The target is a DUF3077 domain-containing protein from Pseudomonas. Its site is a largely hydrophobic surface formed by helices, bordered by charged and polar residues and a stretch of loop.

The target sequence is: MNNNKPEFCTLNRFFSVRTDISPEDVLAQTSDLLRCATSTAYEAADNLRGSQRDHAMSVMHLVEMAQAMVDGLLDRKQAECLN

We start from this helical minibinder of 94 residues: SKKEEVEEFRQLQKLLLLIMKKMIEVMKNSDDPKLNRKFKGAIEAMISMDKGMIKAMAKEHPEEAEELLEEEEEFEEEFEEIADEIEEIMSKLS

Backbone model:
């Protein structure tokens, strides 16, 4: 049990970034979490109507944009290492 | 390049912050505590990812580390404001 404040947000004790992992691993973990966030936004939109649904759909689209950026950073970093 | 990669990371940070603010807008207009808990969890996960990414980027780009950390102070101020807003929203639902 431990509130590892330096490693955690206050409410997500399992989600911490290890200080010895590579940038590629952090980006891959970020991509996975953004995929979960997209699922959450989609679920929210399904439960909402009107402008509230539009706002949730907007969130979903913004998260998809962020995931594309994370994936692009990861792809370019991996390509640079191989060349 | 290293500088291009750092700039792309900064743009990603700005986008994540915008996402968090939009999620808060949805939460403010919602009566659904389950929905608001899910968005709260997503926001907290994004903040945790930002902290992890900045640590990794500063390690990989030591020449850019000072600038990265200086700019992170601005994001951390925004994250504190977001945390305050979440506390207000969640207190209304409990």
């Amino acid at each position: 049990m431990n509130n590892n404040k330096p490693e955690f947000c206050t409410l997500n004790r399992f989600f911490s970034v290890r200080t010895d992992i590579s940038p590629e691993d952090v980006l891959a973990q970020t991509s996975d979490l953004l995929r979960c966030a997209t699922s959450t936004a989609y679920e929210a939109a399904d439960n909402l109507r009107g402008s509230q649904r539009d706002h949730a759909m907007s969130v979903m689209h913004l998260v998809e944009m962020a995931q594309a950026m994370v994936d692009g950073l990861l792809d370019r970093k991996q390509a640079e290492c191989l060349n | 390049s290293k500088k291009e990669e750092v700039e792309e990371f900064r743009q990603l940070q700005k986008l994540l912050l915008l996402i968090m603010k939009k999620m808060i807008e949805v939460m403010k207009n919602s009566d659904d505590p389950k929905l608001n808990r899910k968005f709260k969890g997503a926001i907290e996960a994004m903040i945790s990812m930002d902290k992890g990414m900045i640590k990794a980027m500063a390690k990989e780009h030591p020449e850019e580390a000072e600038e990265l950390l200086e700019e992170e102070e601005e994001f951390e101020e925004e994250f504190e404001e977001i945390a305050d807003e979440i506390e207000e929203i969640m207190s209304k639902l409990s």

All structures and binding effects here are computed, not measured.

The binder's first helix lays L12, L15, I19 and M23 along the target's surface from V59 to V70, while its second helix meets the stretch from P23 to A44. Each variant is made from the best design so far and compared with it. We call that design the reference.

Would the K40F variant bind the target better or worse than the reference? Neither; it is predicted to bind about the same, so we keep the starting design. On the binder's second helix, K40 has no lasting partner, whereas phenylalanine reaches the target's loop residue L11. Other contacts along the helix come and go, and the added hydrophobic contact brings no evident net gain.

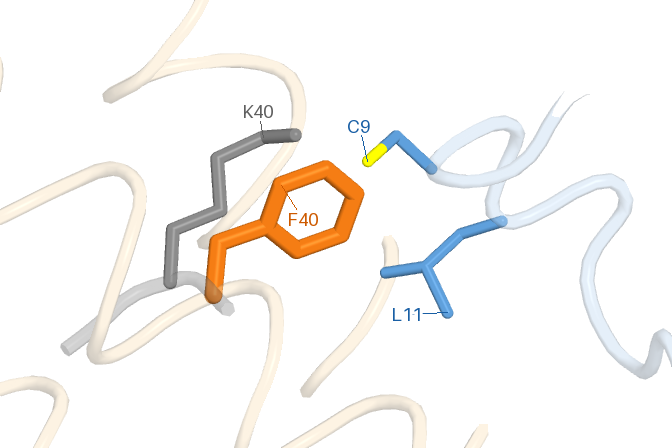
K40F is shown near target C9 and L11, with the old side chain gray, the new one orange and the target's residues blue. Each close-up shows one of several predicted models, with close polar atoms joined by dashes; the discussion ignores those that don't recur across predictions.

Is the E44D variant a poorer binder than the reference? No, it is predicted to be equivalent, and the reference stays. The substitution shortens an acidic side chain on the second helix while preserving its charge. Neither version engages the target consistently, so there seems little to lose.

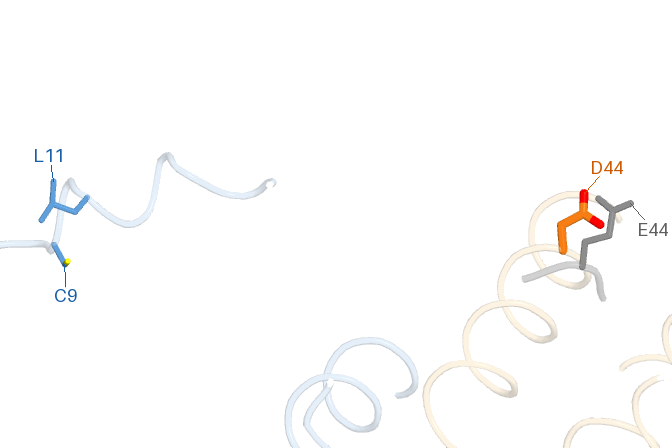
E44D is shown with target C9 and L11.

Could you say whether K38R is a favourable change for binding? It is neutral in the prediction, and we leave it behind. Lysine and arginine at this second-helix position both rest against target T40 and form a salt bridge with target E43. Either long, positive side chain apparently serves.

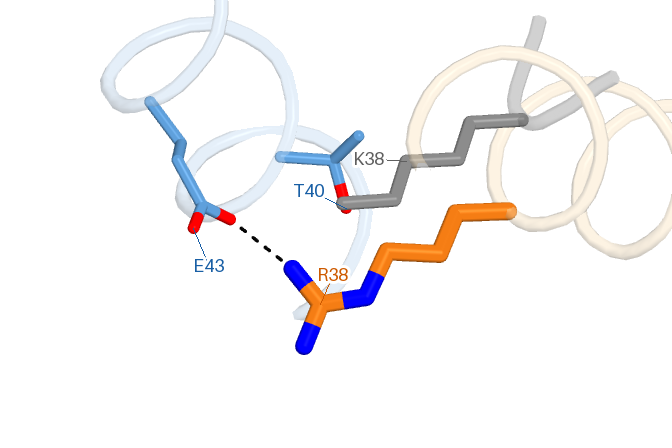
K38R is shown beside target T40 and E43.

In what direction, if any, would E5R together with L35F move binding? Sharply downward, by the prediction. In the reference, binder E5 on the first helix pairs with target K77, though it also lies near the like-charged E80, and binder L35 on the second helix meets target A44. The variant cannot be placed reliably, so its contacts are unknown. Charge reversal beside a lysine could hurt, as could a bulky ring in leucine's place, but we cannot separate the two.

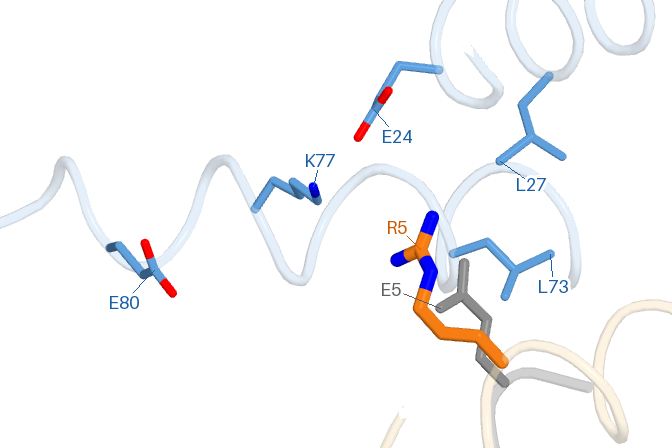
E5R is shown among target E24, L27, L73, K77 and E80.

If the binder carried S1V and E8P, would its binding get stronger? No, it is predicted to weaken instead. The binder's terminal S1 only grazes target E80, but E8, in the first helix, lies against target L73 and forms a salt bridge with R76. The new arrangement is too uncertain to read. Proline removes the charge and tends to disrupt helices, which makes it a plausible cause, though it is not tested alone.

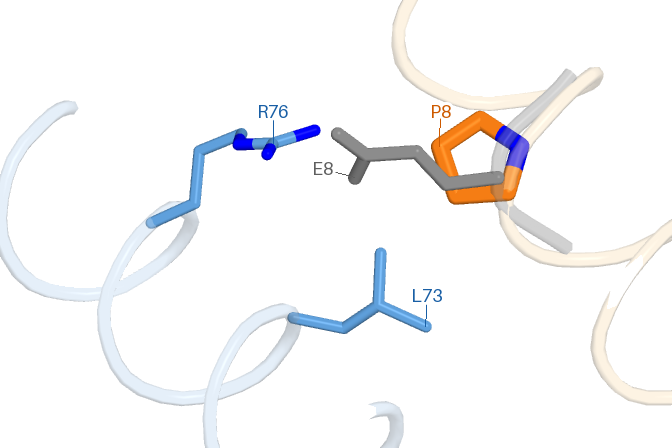
E8P is shown with target L73 and R76.

Would a variant pairing E8P with I47R bind better or worse than the reference? Worse, according to the computation. Proline still touches target L73, but the salt bridge to R76 is gone. Nearby, binder F9 gains contact with target L27 and L73, while binder L12 loses target M69. Position 47, on the second helix, has no consistent partner before or after. Suspicion again falls on the proline, without clearing the arginine.

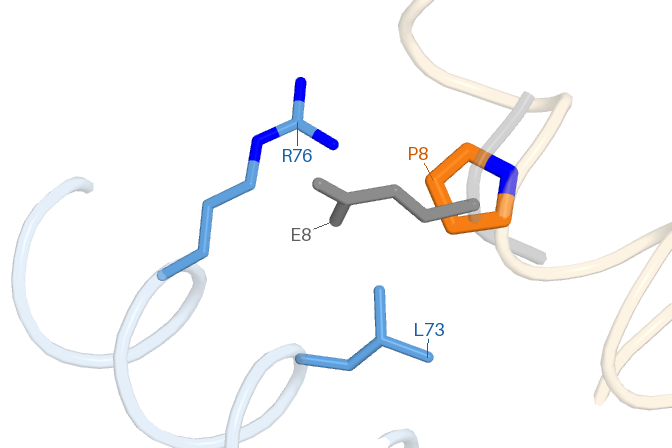
E8P is shown beside target L73 and R76.

Is the S1L variant a poorer binder than the reference? No, its modelled binding is equivalent, and the starting design remains our reference. Where serine skimmed target E80, leucine leans on target K77, but the salt bridge between that lysine and binder E5 disappears. The gain and the loss may roughly cancel.

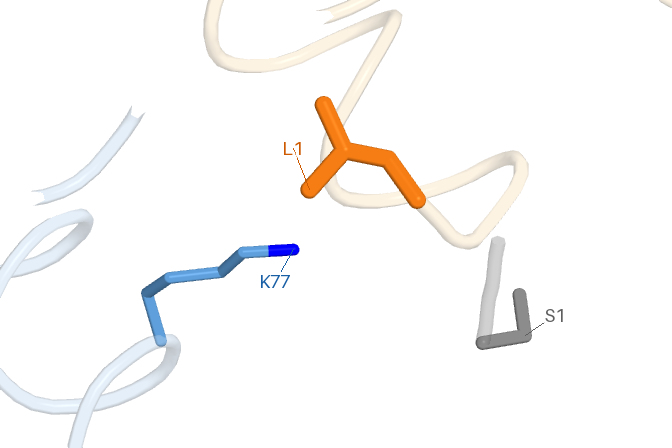
S1L is shown near target K77, with the old binder laid onto the new pose.

Would you call I19Y a favourable change? No, it is predicted to be strongly unfavourable. Binder I19 sits midway along the first helix's contact face, against target L62 and V63. With tyrosine, no trustworthy arrangement of the complex emerges. A reasonable inference is that this hydrophobic patch suits a compact aliphatic side chain and cannot accommodate a large ring tipped with a hydroxyl.

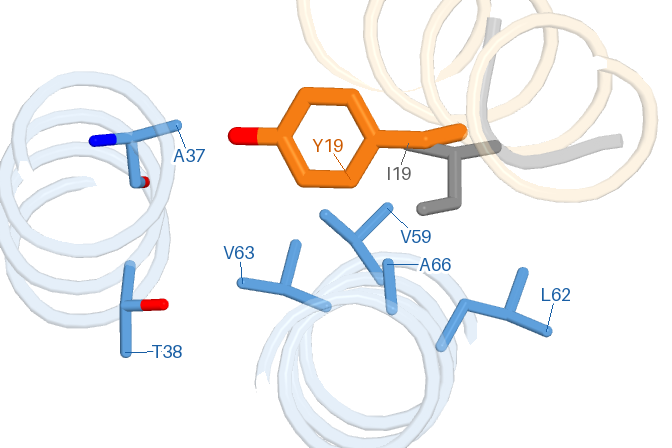
I19Y is shown among target A37, T38, V59, L62, V63 and A66.

Which way, if at all, would F9Y with K40R move binding? Upward in the prediction, and this variant becomes the reference, carrying both substitutions forward. On the first helix, F9 only brushes target L73, whereas tyrosine settles against both L27 and L73. Binder R40, like the lysine before it, finds no stable partner. Fuller contact between the ring and the leucines is a tempting explanation, but neither substitution is tested alone, so the credit belongs to the pair.

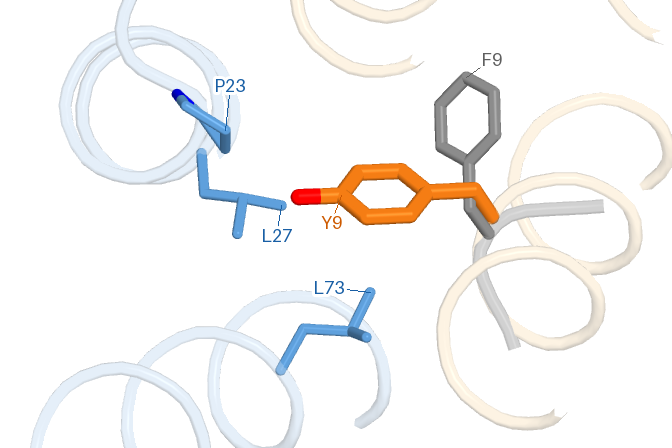
F9Y is shown with target P23, L27 and L73.

If the binder now carried L12F, would binding get stronger? No, it is predicted to weaken greatly. Binder L12, on the first helix, nestles against target A66, M69 and V70. Phenylalanine keeps those neighbours and also reaches target T30 and L34, so its contacts alone do not explain the drop. Perhaps the rigid ring strains a space that leucine already fills well: touching more of the target need not mean fitting it better.

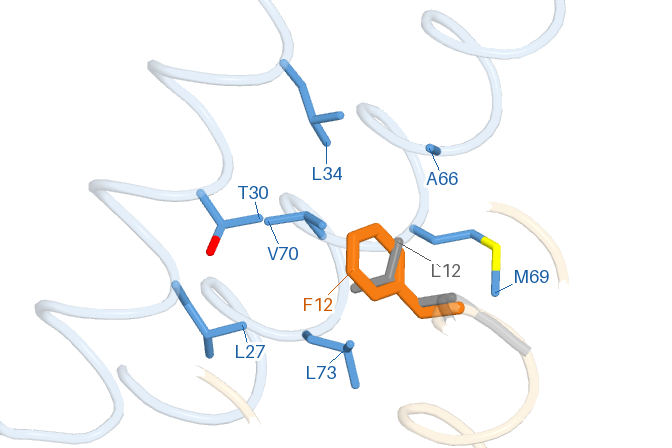
L12F is shown among target L27, T30, L34, A66, M69, V70 and L73.

Would the E8N variant bind better or worse than the reference? Far worse, as computed. Binder E8 offers its carbon chain to target L73 and its charge to target R76. Asparagine is shorter and neutral, and the variant has no dependable placement to inspect. Since both proline-containing variants also fare poorly, loss of the salt bridge is a plausible common thread, although asparagine and proline are also both poorer helix formers than glutamate.

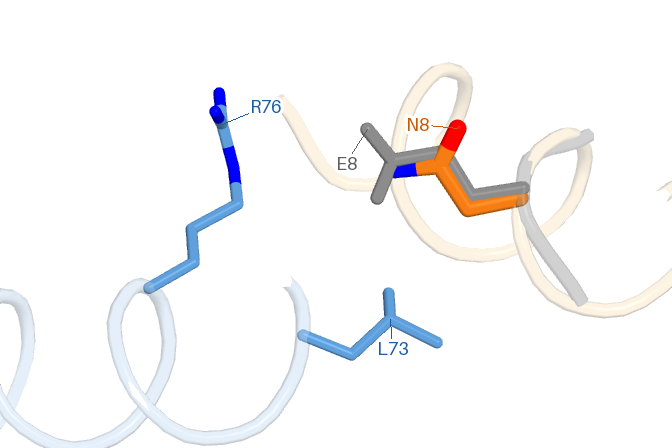
E8N is shown beside target L73 and R76.

Is the E60Y variant a poorer binder than the reference? No, it is modelled as equivalent, and we do not keep it. Binder E60, late in the second helix, touches target P23 and forms a salt bridge with K77. Tyrosine gives up that bridge and lies against target S22 and P23, while binder H61 picks up a hydrogen bond to target K77. These new interactions may make up for the missing charge pair.

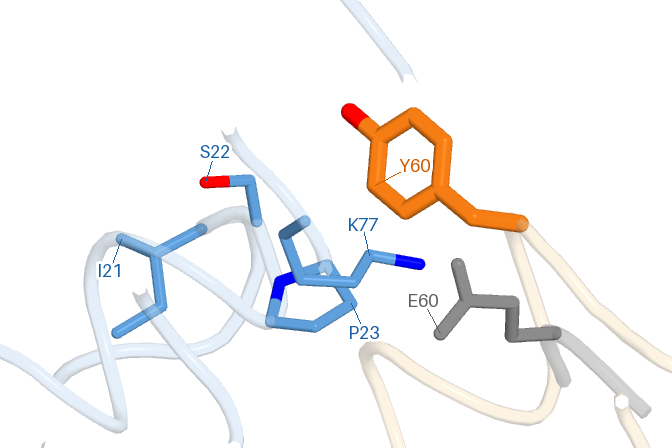
E60Y is shown with target I21, S22, P23 and K77.

Can you say whether N29R with F39H is a favourable change? It is predicted to be unfavourable. At the far end of the first helix, arginine keeps asparagine's association with target Q52 and adds a hydrogen bond to H55. On the second helix, F39 covers target T40, A41 and A44, but histidine retains only T40. Binder Y9 also loses target L73. A smaller, more polar ring probably suits the alanine patch less well, though either substitution could contribute.

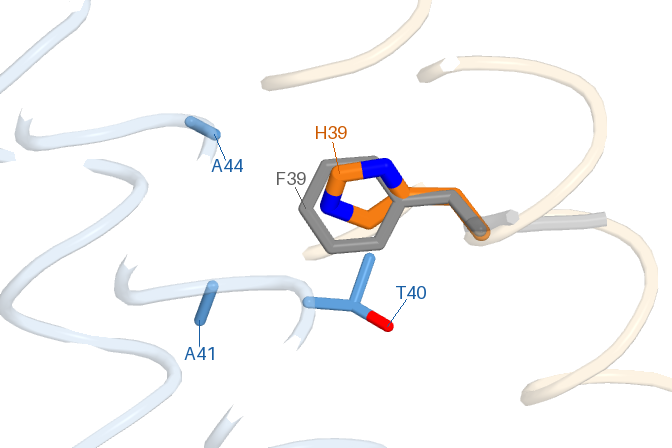
F39H is shown beside target T40, A41 and A44.

In what direction, if any, would M23Y with K59R move binding? Steeply downward, in the computation. Binder M23, on the first helix, touches target V59; tyrosine keeps that contact, reaches target A37 and hydrogen bonds to its backbone. On the second helix, K59 hardly meets target T19, whereas arginine hydrogen bonds to the backbone of T19 and I21 and rests against D20. These added contacts do not account for the decline. Crowding by tyrosine is possible, but the pair leaves the cause open.

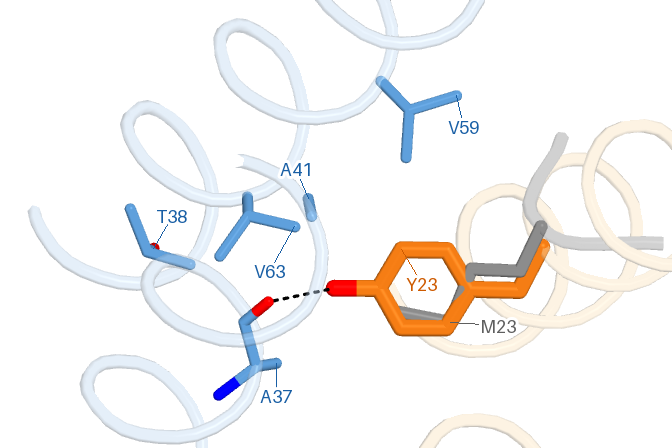
M23Y is shown among target A37, T38, A41, V59 and V63.

If the binder carried K59E alone, would binding get stronger? No, it is expected to weaken. Lysine's glancing contact with target T19 gives way to a glutamate with no regular partner. So small a change in contact explains little. The charge reversal may matter, perhaps within an already acidic part of the binder, but that is conjecture.

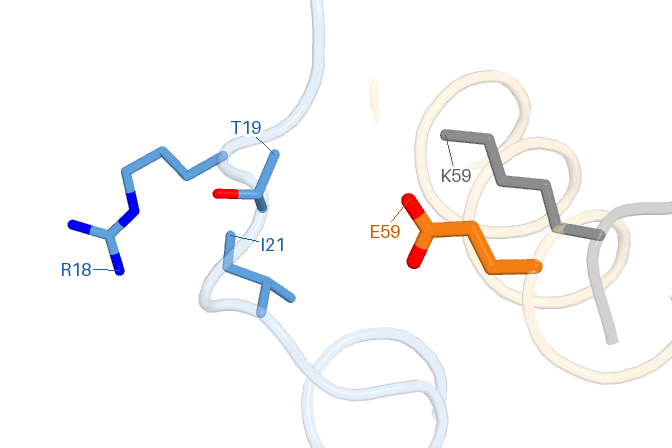
K59E is shown near target R18, T19 and I21.

Would the L12M variant bind better or worse than the reference? Much worse, the prediction says. Of leucine's target partners A66, M69 and V70, methionine keeps only V70. Taken with L12F, this suggests that hydrophobicity is not enough here: neither a flexible chain nor a broad ring seems to reproduce leucine's branched fit.

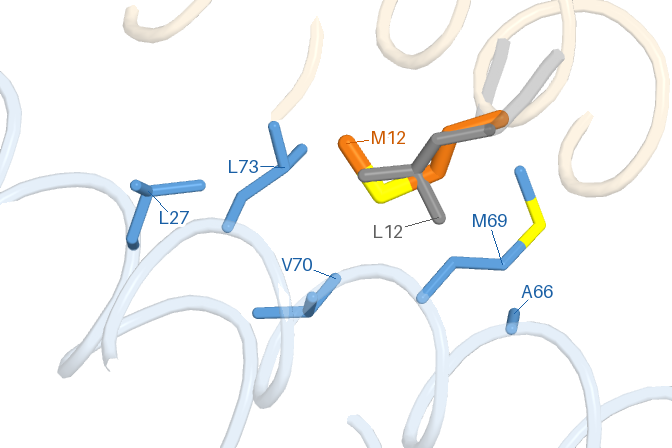
L12M is shown among target L27, A66, M69, V70 and L73.

Is the variant with V26A and N29L a poorer binder than the reference? Yes, it is predicted to be far poorer. In the reference, binder V26 sits against target H55 and A56, and binder N29 hydrogen bonds to target Q52. The variant's position on the target is unresolved. Alanine removes bulk and leucine removes a polar side chain, so either or both might loosen this end of the first helix.

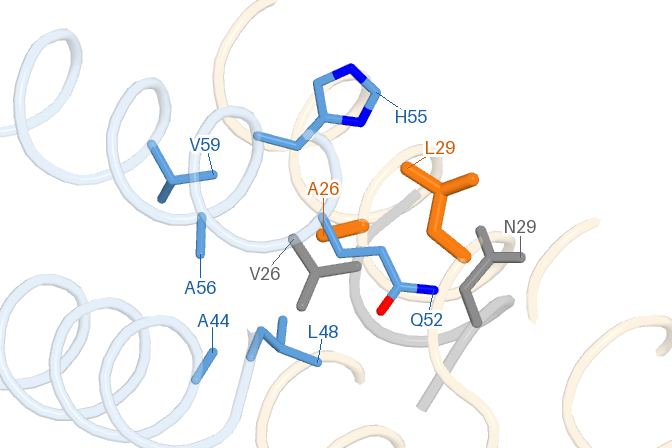
V26A and N29L are shown with target A44, L48, Q52, H55, A56 and V59.

Would you judge K55E a favourable change? It is predicted to be neither favourable nor harmful, and the reference stands. Neither lysine nor glutamate at this second-helix position holds a contact with the target, which probably explains why the charge can be reversed.

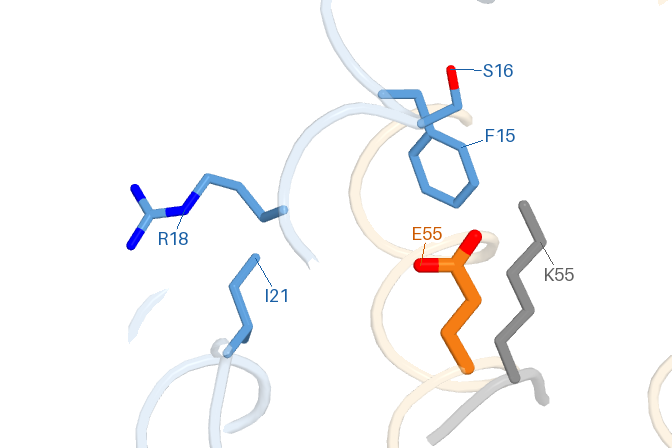
K55E is shown near target F15, S16, R18 and I21.

In what direction, if any, would A42Q move binding? Strongly upward in the prediction, and the variant becomes the reference. Binder A42, on the second helix, scarcely reaches target L33. Glutamine extends against L33 and A37 and forms hydrogen bonds to the target's C36 backbone and to T40. It appears to fill unused space with matching chemistry, its carbon chain meeting nonpolar surface while its amide finds polar partners.

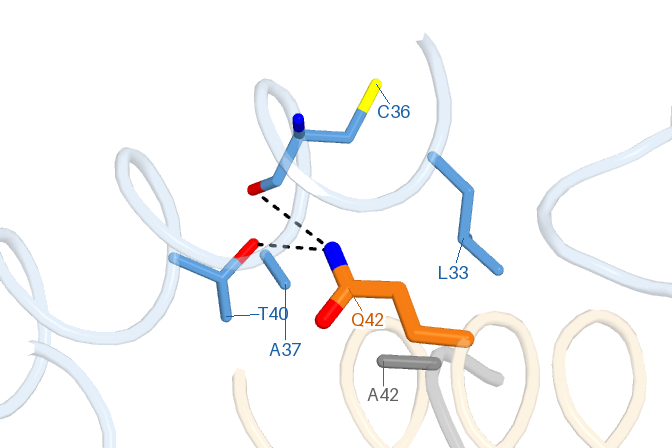
A42Q is shown with target L33, C36, A37 and T40.

The best design overall carries F9Y, K40R and A42Q, and is predicted to bind far better than the starting design, with a confidently modelled interface.

Its sequence is: SKKEEVEEYRQLQKLLLLIMKKMIEVMKNSDDPKLNRKFRGQIEAMISMDKGMIKAMAKEHPEEAEELLEEEEEFEEEFEEIADEIEEIMSKLS

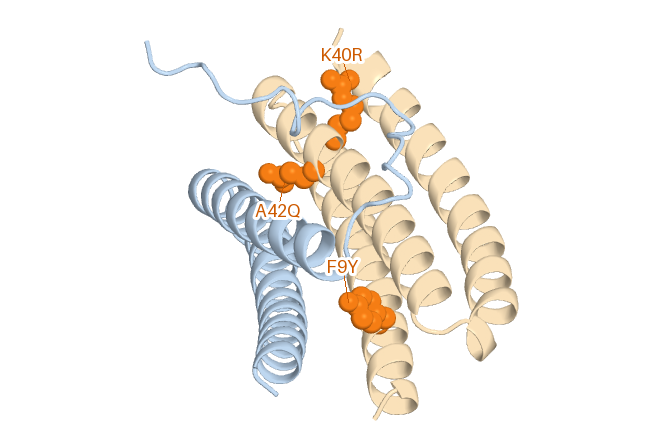
The whole final complex is shown with the target pale blue, the binder pale orange and the side chains that differ from the start as orange spheres.

So what does this target want from a binder? The predictions favour a closely fitted aliphatic face on the first helix, with leucine at 12 against target A66, M69 and V70, and isoleucine at 19 against target L62 and V63. They also favour glutamate at 8, beside target L73 and R76. Binder E5, M23, V26, N29, L35 and F39 seem worth preserving too, though that evidence comes from paired substitutions.

On the second helix, the clearest preference is for glutamine at 42, combining nonpolar contact with hydrogen bonds. Arginine at 40 is favoured jointly with the first helix's tyrosine at 9, whose ring meets target L27 and L73. Binder position 38 accepts lysine or arginine opposite target E43, and positions 1, 44, 55 and 60 tolerate the substitutions tried. In the final model, the binder's third helix also offers D84 and E87 to target R13, though no variant tests those salt bridges.

The predictions argue against aromatic rings at binder positions 12 and 19, methionine at 12, asparagine and probably proline at 8, and glutamate at 59. They favour keeping the shapes that already fit the hydrophobic centre, and adding reach where a side chain appears to have both room and suitable partners.